Nanobody design against a Cupriavidus antibiotic biosynthesis monooxygenase

The target is an antibiotic biosynthesis monooxygenase from Cupriavidus sp. SK-4, or possibly one domain of it. The site is a largely hydrophobic surface formed by a loop, the strand after it and nearby helical residues. All structures and binding effects here are computed, not measured.

Target sequence: MGVNAMPGSGTVIMTTDLRIKENEEQAAIGILDALAASSRAEQGCVSYCYYRAKGDKATYFLLEKWEDKAAFARHRESAHLRSGLDALAALWELPPAFKAWIEA

Starting nanobody (VHH), 118 residues: QVQLVESGGGLVQAGGSLRLSCAASGSVSSILAVGWYRQAPGKERELVAAIDFVLGNTYYADSVKGRFTISRDNAKNTVYLQMNSLKPEDTAVYYCAAVTSRGGYAYWGQGTQVTVSS

Modelled complex:
């Protein structure tokens, strides 16, 4: 029996903490909606979601999952990610904080 | 706890260059991103450049693109801001800030003055 599969070992799980400038929240939501829609359409995107902290209009959390490193690499090189990041950068209060995860 | 100390500021003629340093100490392994900010008198503080430590992405304000470069030296726990082609409007106090794995919180340095004379 060949053991080629470490199913969790190839999956990319990434989270992002975002802090948006006061009064820029609606602009940020518009950008995040477009970015999420385009990202979900990519081959190899398992999920792409974002959330707002309860009781805090300025704090957002992104959770994205990709089938493998190749899918994530294509995402990182995509025009829609570049455009989304450029647009969001004008709206950040703090730089985004990324974190990589593995399944427990 | 993370402590940040900025250095490298000073007086320079327009067209000149400066390199700012942001030296980190304490719980440095918890740092996920560093940003350089600047604040001119009477103006709000603005993000100038940032680097994330996880993916290696860099970000620049439109006003400094092509002129400023942010970089990182992991061995020295230091983030640099190389500022070329300086203009009088770049005059400000420059601060670095670190975002850590605690989430939702940033540590700030004391600032370093940059003055660009015409």
């Amino acid at each position: 029996m060949g053991v080629n599969a470490m199913p969790g070992s190839g999956t990319v799980i990434m989270t992002t903490d975002l802090r948006i400038k006061e009064n820029e929240e609606q602009a940020a939501i518009g950008i995040l909606d477009a970015l999420a829609a385009s990202s979900r359409a990519e081959q190899g995107c398992v999920s792409y979601c974002y959330y707002r902290a309860k009781g805090d209009k300025a704090t957002y959390f992104l959770l994205e999952k990709w089938e493998d490193k190749a899918a994530f690499a294509r995402h990182r090189e995509s025009a829609h990610l570049r455009s989304g990041l450029d647009a969001l950068a004008a709206l950040w209060e703090l730089p985004p904080a990324f974190k990589a995860w593995i399944e427990a | 706890q993370v402590q940040l100390v900025e250095s490298g500021g000073g007086l320079v003629q327009a067209g000149g260059s400066l390199r700012l340093s942001c030296a980190a100490s304490g719980s440095v392994s918890s740092i996920l991103a560093v940003g350089w900010y600047r604040q001119a008198p009477g103006k709000e503080r603005e993000l100038v450049a940032a680097i994330d430590f996880v993916l290696g992405n860099t970000y620049y304000a439109d006003s400094v693109k092509g002129r400023f470069t942010i970089s990182r030296d992991n061995a020295k726990n230091t983030v640099y801001l190389q500022m070329n082609s300086l203009k009088p409007e770049d005059t400000a106090v420059y601060y670095c800030a670190a975002v850590t794995s605690r989430g939702g919180y940033a540590y700030w340095g004391q600032g370093t003055q940059v003055t660009v004379s015409s």

Numbering is sequential along each chain, with no antibody scheme. Initially, binder A50 and V99 rest on target P95, binder A106 on target L94, and binder L32 on target A97. Binder Y37 hydrogen-bonds to the backbone of target E93. In the binder's CDR2, D52, V54 and L55 gather around target F98, while Y59 lies against target L85, W92 and P96. Each step makes replacements in the incumbent, the best binder so far.

Step 1 is A50R, whose predicted affinity is far lower than the incumbent's. The CDR2 alanine sits against target P95, and the variant has no reliable pose. A long, charged arginine probably cannot fit where a methyl group meets the proline ring.

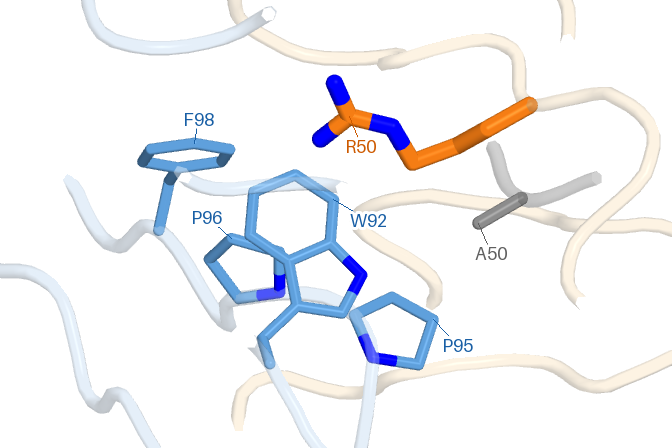
A50R near target W92, P95, P96 and F98, with the old side chain gray, the new one orange and target residues blue. Throughout, dashed lines are the polar contacts of just the one model drawn; the text goes by what most predictions agree on, which may be fewer bonds.

In step 2, V99N is expected to bind far less tightly than the incumbent. This CDR3 valine also covers target P95, and with asparagine the binder cannot be placed confidently. The nonpolar ring likely offers an amide nothing in return for the water it must shed.

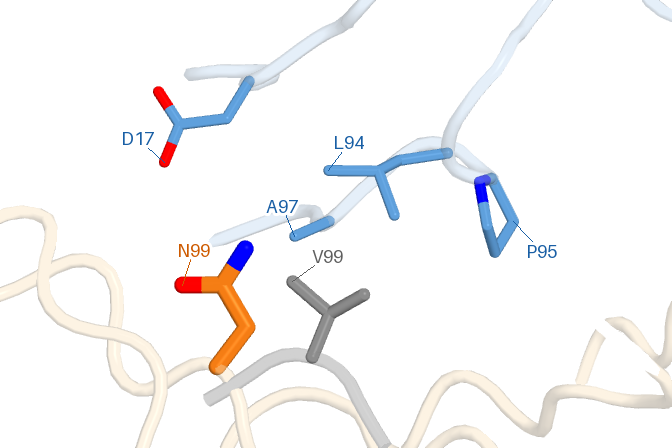
V99N with target D17, L94, P95 and A97.

Step 3 sets A33V+G35F against the incumbent, and predicted binding heavily favors the incumbent. Both small CDR1 residues graze target P95, and no convincing complex emerges once they grow. Crowding is plausible, but the two effects cannot be separated.

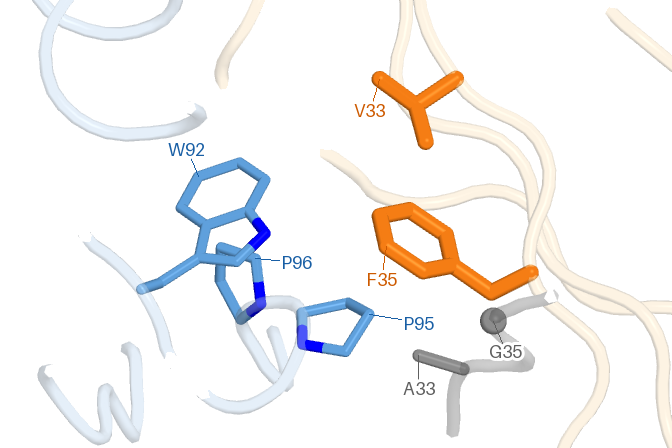
A33V+G35F beside target W92, P95 and P96.

Step 4, L55D, has far lower computed affinity than the incumbent. The leucine nestles among target M14, F72, R76 and F98, and its backbone hydrogen-bonds to that arginine. Aspartate yields no dependable pose, suggesting that this patch needs hydrophobic cover despite the nearby positive charge.

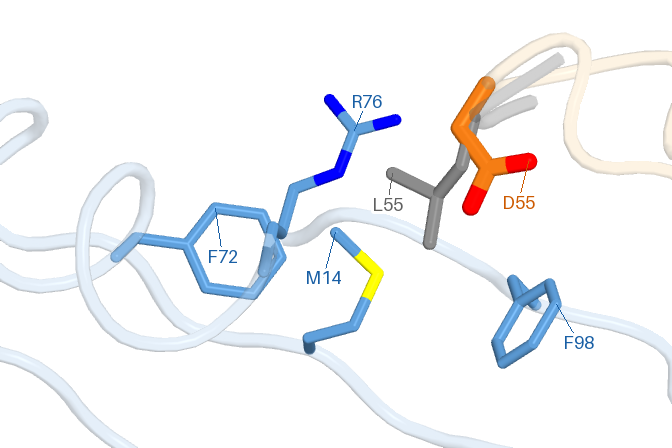
L55D laid onto the earlier design's pose, with target M14, F72, R76 and F98.

In step 5, R102P is predicted to bind more tightly than the incumbent, and is carried forward. The CDR3 arginine has no lasting target contact. Proline only brushes target D17, but binder A33 now settles onto target P95. The benefit may be indirect, since proline restricts the backbone and could steady the loop.

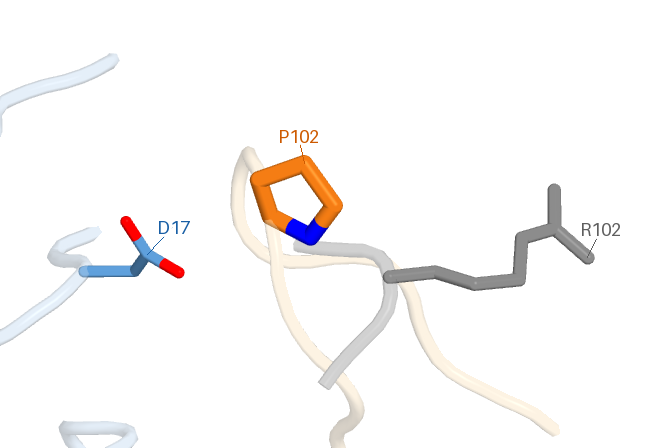
R102P near target D17, with the old binder laid onto the new pose.

Step 6 compares N57Y with the incumbent, and the advantage in modelled binding goes to the variant, which is kept. Asparagine scarcely reaches target R76, L85 and F98, whereas tyrosine lies against the latter two. Its ring probably extends CDR2's cover of this hydrophobic surface.

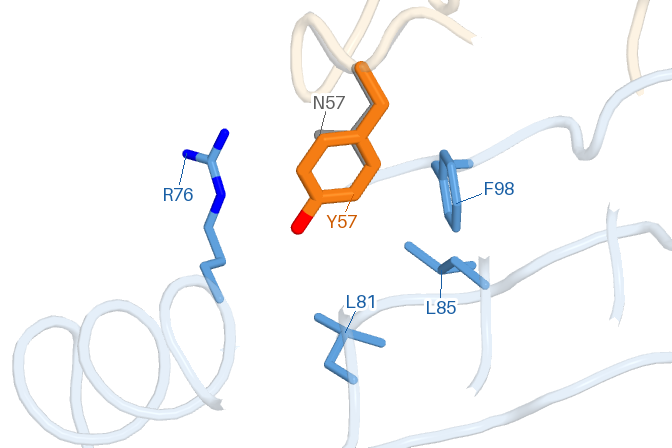
N57Y with target R76, L81, L85 and F98.

Step 7 is P102L, with lower predicted affinity than the incumbent. Proline's light touch on target D17 goes, and leucine finds no stable partner. This fits the idea that proline helps through backbone shape more than hydrophobicity.

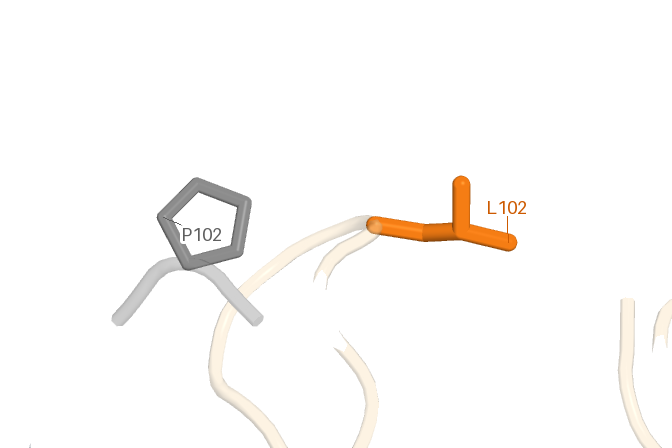
P102L, with the old binder laid onto the new pose and no target residue close enough to draw.

In step 8, G35W is expected to bind much more weakly than the incumbent. Glycine only skims target P95, while tryptophan presses on target L94 and P95. However, binder L32, A33 and Y37 lose their respective contacts with target A97, P95 and E93. The bulky ring seems to wedge the surfaces apart.

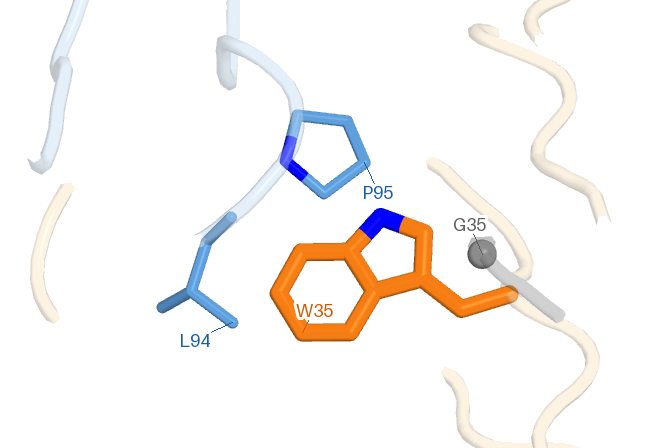
G35W beside target L94 and P95.

Step 9 pits L32S+D52N against the incumbent, and predicted binding favors the variant, so both replacements stay. Binder S32 keeps the contact with target A97 and adds a hydrogen bond to the backbone of target F98. Binder N52 stays against target F98 and bonds to the backbone of target P96. Binder V99 also gains contact with target L94, and binder P102 with target K99 and W101. Small polar groups appear to suit this exposed backbone, though neither replacement can be credited alone.

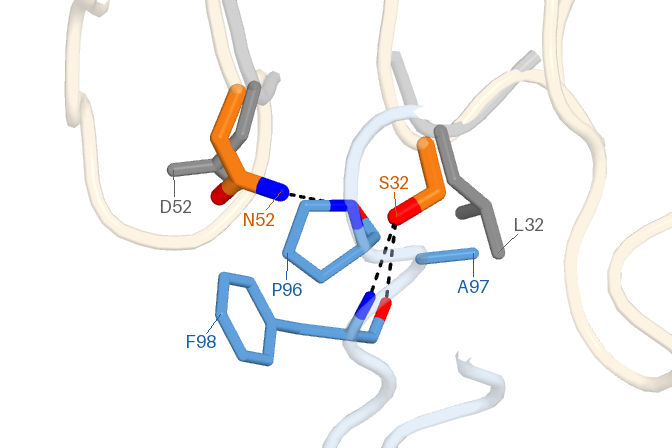
L32S+D52N with target P96, A97 and F98.

Step 10, G103R, lowers computed affinity relative to the incumbent. Either residue hydrogen-bonds to target D17 through its backbone, so the contacts do not explain the loss. CDR3 may need glycine's conformational freedom here.

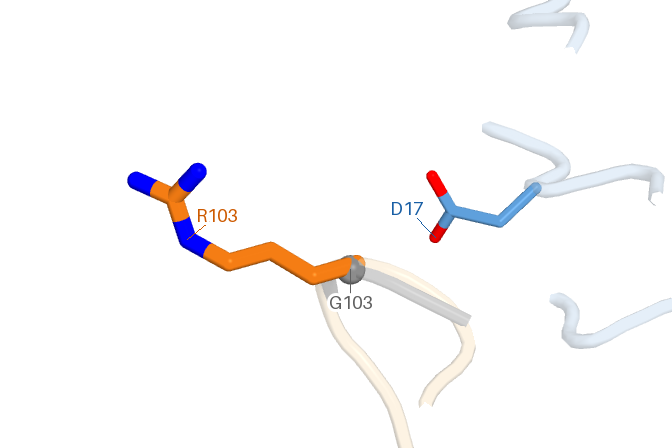
G103R near target D17.

In step 11, S101D is predicted to bind less tightly than the incumbent. Serine already rests on target K99, and aspartate adds a salt bridge to it. Yet binder P102 parts from target K99 and W101, and binder A33 from target P95. The charge pair apparently fails to repay the lost packing.

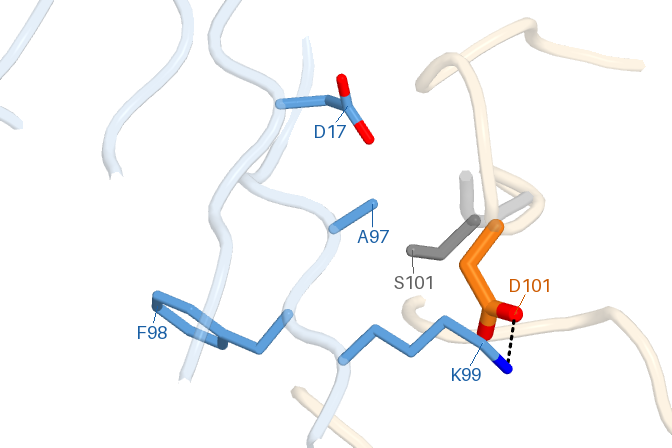
S101D with target D17, A97, F98 and K99.

Step 12 weighs G103D against the incumbent, which holds the advantage in modelled binding. The backbone hydrogen bond to target D17 fades to a glancing contact. Like charges may repel, but since arginine also fares worse, losing glycine is the simpler shared explanation.

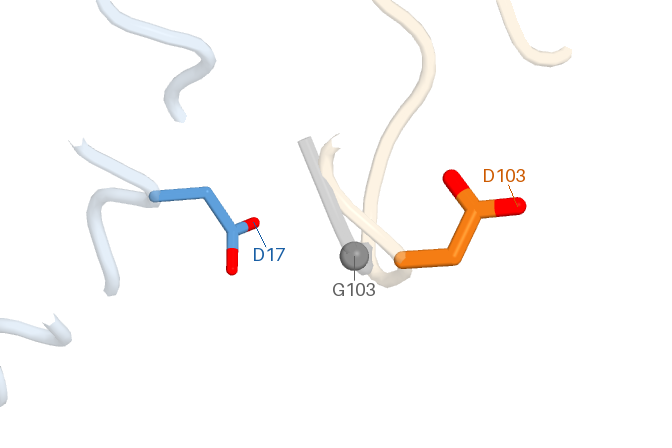
G103D beside target D17.

Step 13 is G104K, whose predicted affinity falls far below the incumbent's. Glycine lightly touches target D17, L94 and A97. Lysine forms a salt bridge with target D56, and binder Y57 gains contacts with target D86 and W92. Meanwhile binder A33, N52 and V99 lose their respective links to target P95, P96 and L94, suggesting a shift away from the central loop.

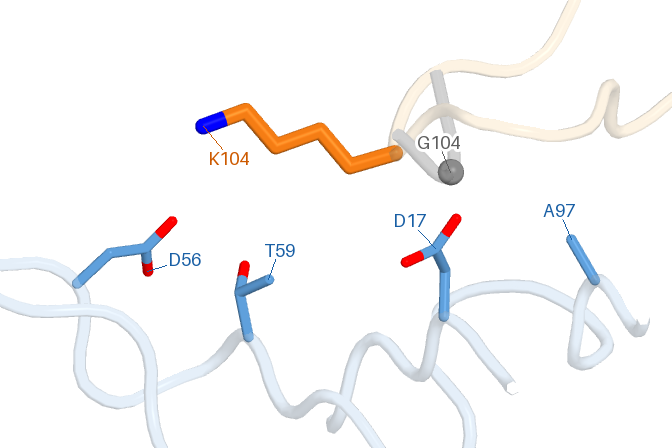
G104K with target D17, D56, T59 and A97.

In step 14, G35M is expected to bind far less tightly than the incumbent. Methionine meets target P95 more fully than glycine does, but binder A33 and V99 both lose their hold on it. Binder V99 gains target A97, while binder L55 loses its hydrogen bond to target R76. Even a flexible side chain seems to displace its neighbors here.

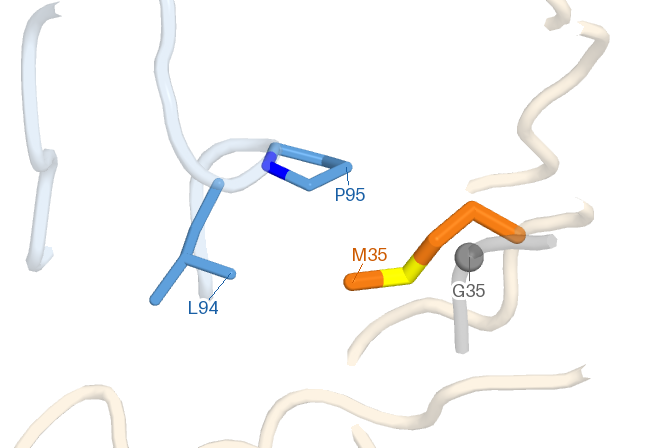
G35M near target L94 and P95.

Step 15 sets S101Y against the incumbent, and computed binding favors the incumbent. Tyrosine keeps serine's contact with target K99 and adds a hydrogen bond to it. Binder Y57 gains target D86 and W92, and binder G103 bonds to target R19. As with G104K, however, the same links to target L94, P95 and P96 disappear, and they probably matter more.

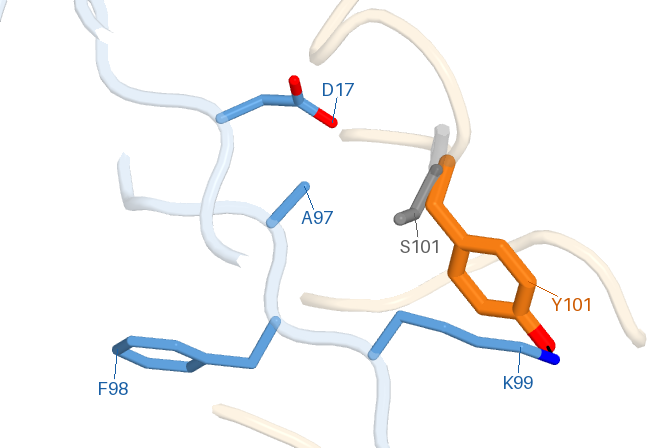
S101Y with target D17, A97, F98 and K99.

Step 16, T100L, has about the same predicted affinity as the incumbent, which stays. Threonine and leucine both make only marginal contact with target A97, so this side chain likely contributes little to the interface.

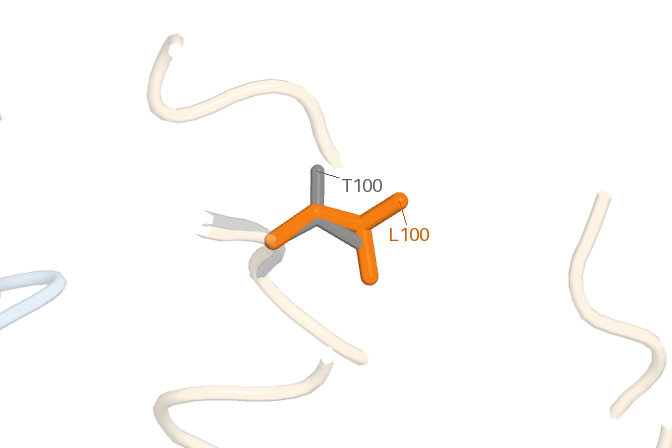
T100L, with no target residue close enough to draw.

In step 17, A33L+Y59R is predicted to bind much more weakly than the incumbent. Binder A33 sits on target P95, and binder Y59 by now lies against target A89 and W92. The variant has no trustworthy pose. Crowding at the proline, loss of aromatic packing, or both could be responsible.

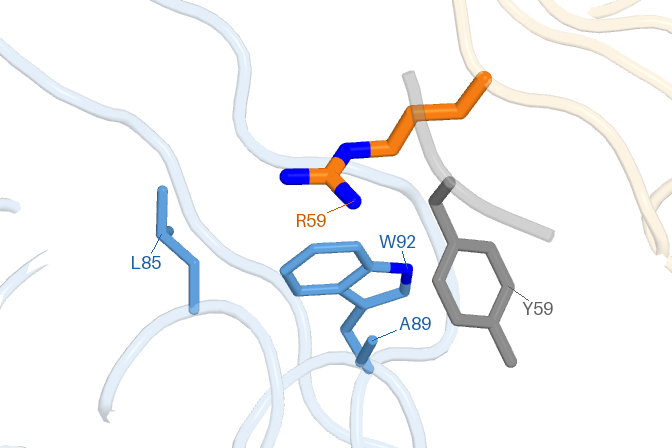
Y59R with target L85, A89 and W92.

Step 18 compares N52H+Y57W with the incumbent, and the incumbent has a large advantage in predicted binding. Histidine touches target P96 and F98 but lacks asparagine's hydrogen bond to the backbone. Tryptophan meets target L85 as tyrosine does, and binder A33 comes off target P95. The missing bond may matter, but neither replacement is tested alone.

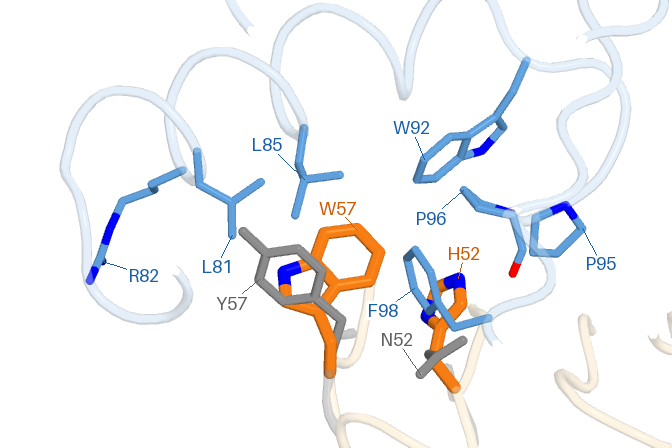
N52H+Y57W with target residues including L85, W92, P95, P96 and F98.

The best design overall is L32S+D52N+N57Y+R102P, predicted to bind far better than the start, with a confidently modelled interface.

Final sequence: QVQLVESGGGLVQAGGSLRLSCAASGSVSSISAVGWYRQAPGKERELVAAINFVLGYTYYADSVKGRFTISRDNAKNTVYLQMNSLKPEDTAVYYCAAVTSPGGYAYWGQGTQVTVSS

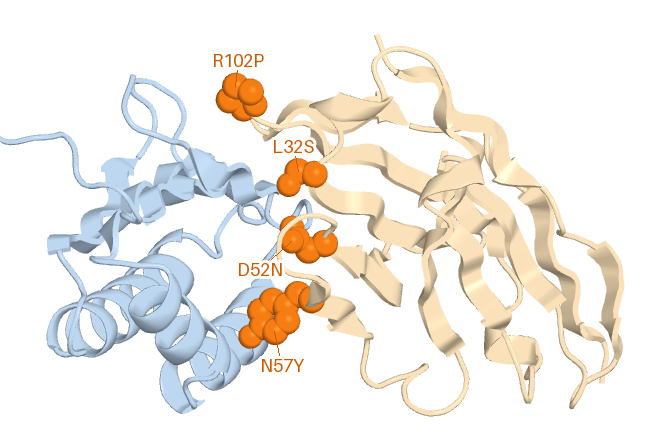
The final complex, with the target pale blue, the binder pale orange and side chains that differ from the start as orange spheres.

The predictions favor a close fit around target L94 and P95, made by small binder residues A33, G35 and A50 and nonpolar V99 and A106. Beside it, they favor hydrophobic or aromatic side chains at binder V54, L55, Y57 and Y59, covering target F98, F72, L85, A89 and W92. Binder S32, Y37 and N52 supply polar groups that bond to the target backbone at F98, E93 and P96. In CDR3, the preferred binder run is the compact S101, P102, G103 and G104, facing target D17, K99 and W101, while binder position 100 tolerates leucine.

The predictions disfavor added bulk or polarity against target P95, an acidic residue at binder position 55, and charged replacements for the CDR3 glycines. They also disfavor new salt bridges or hydrogen bonds at the rim that come at the cost of the fit around the target's central loop.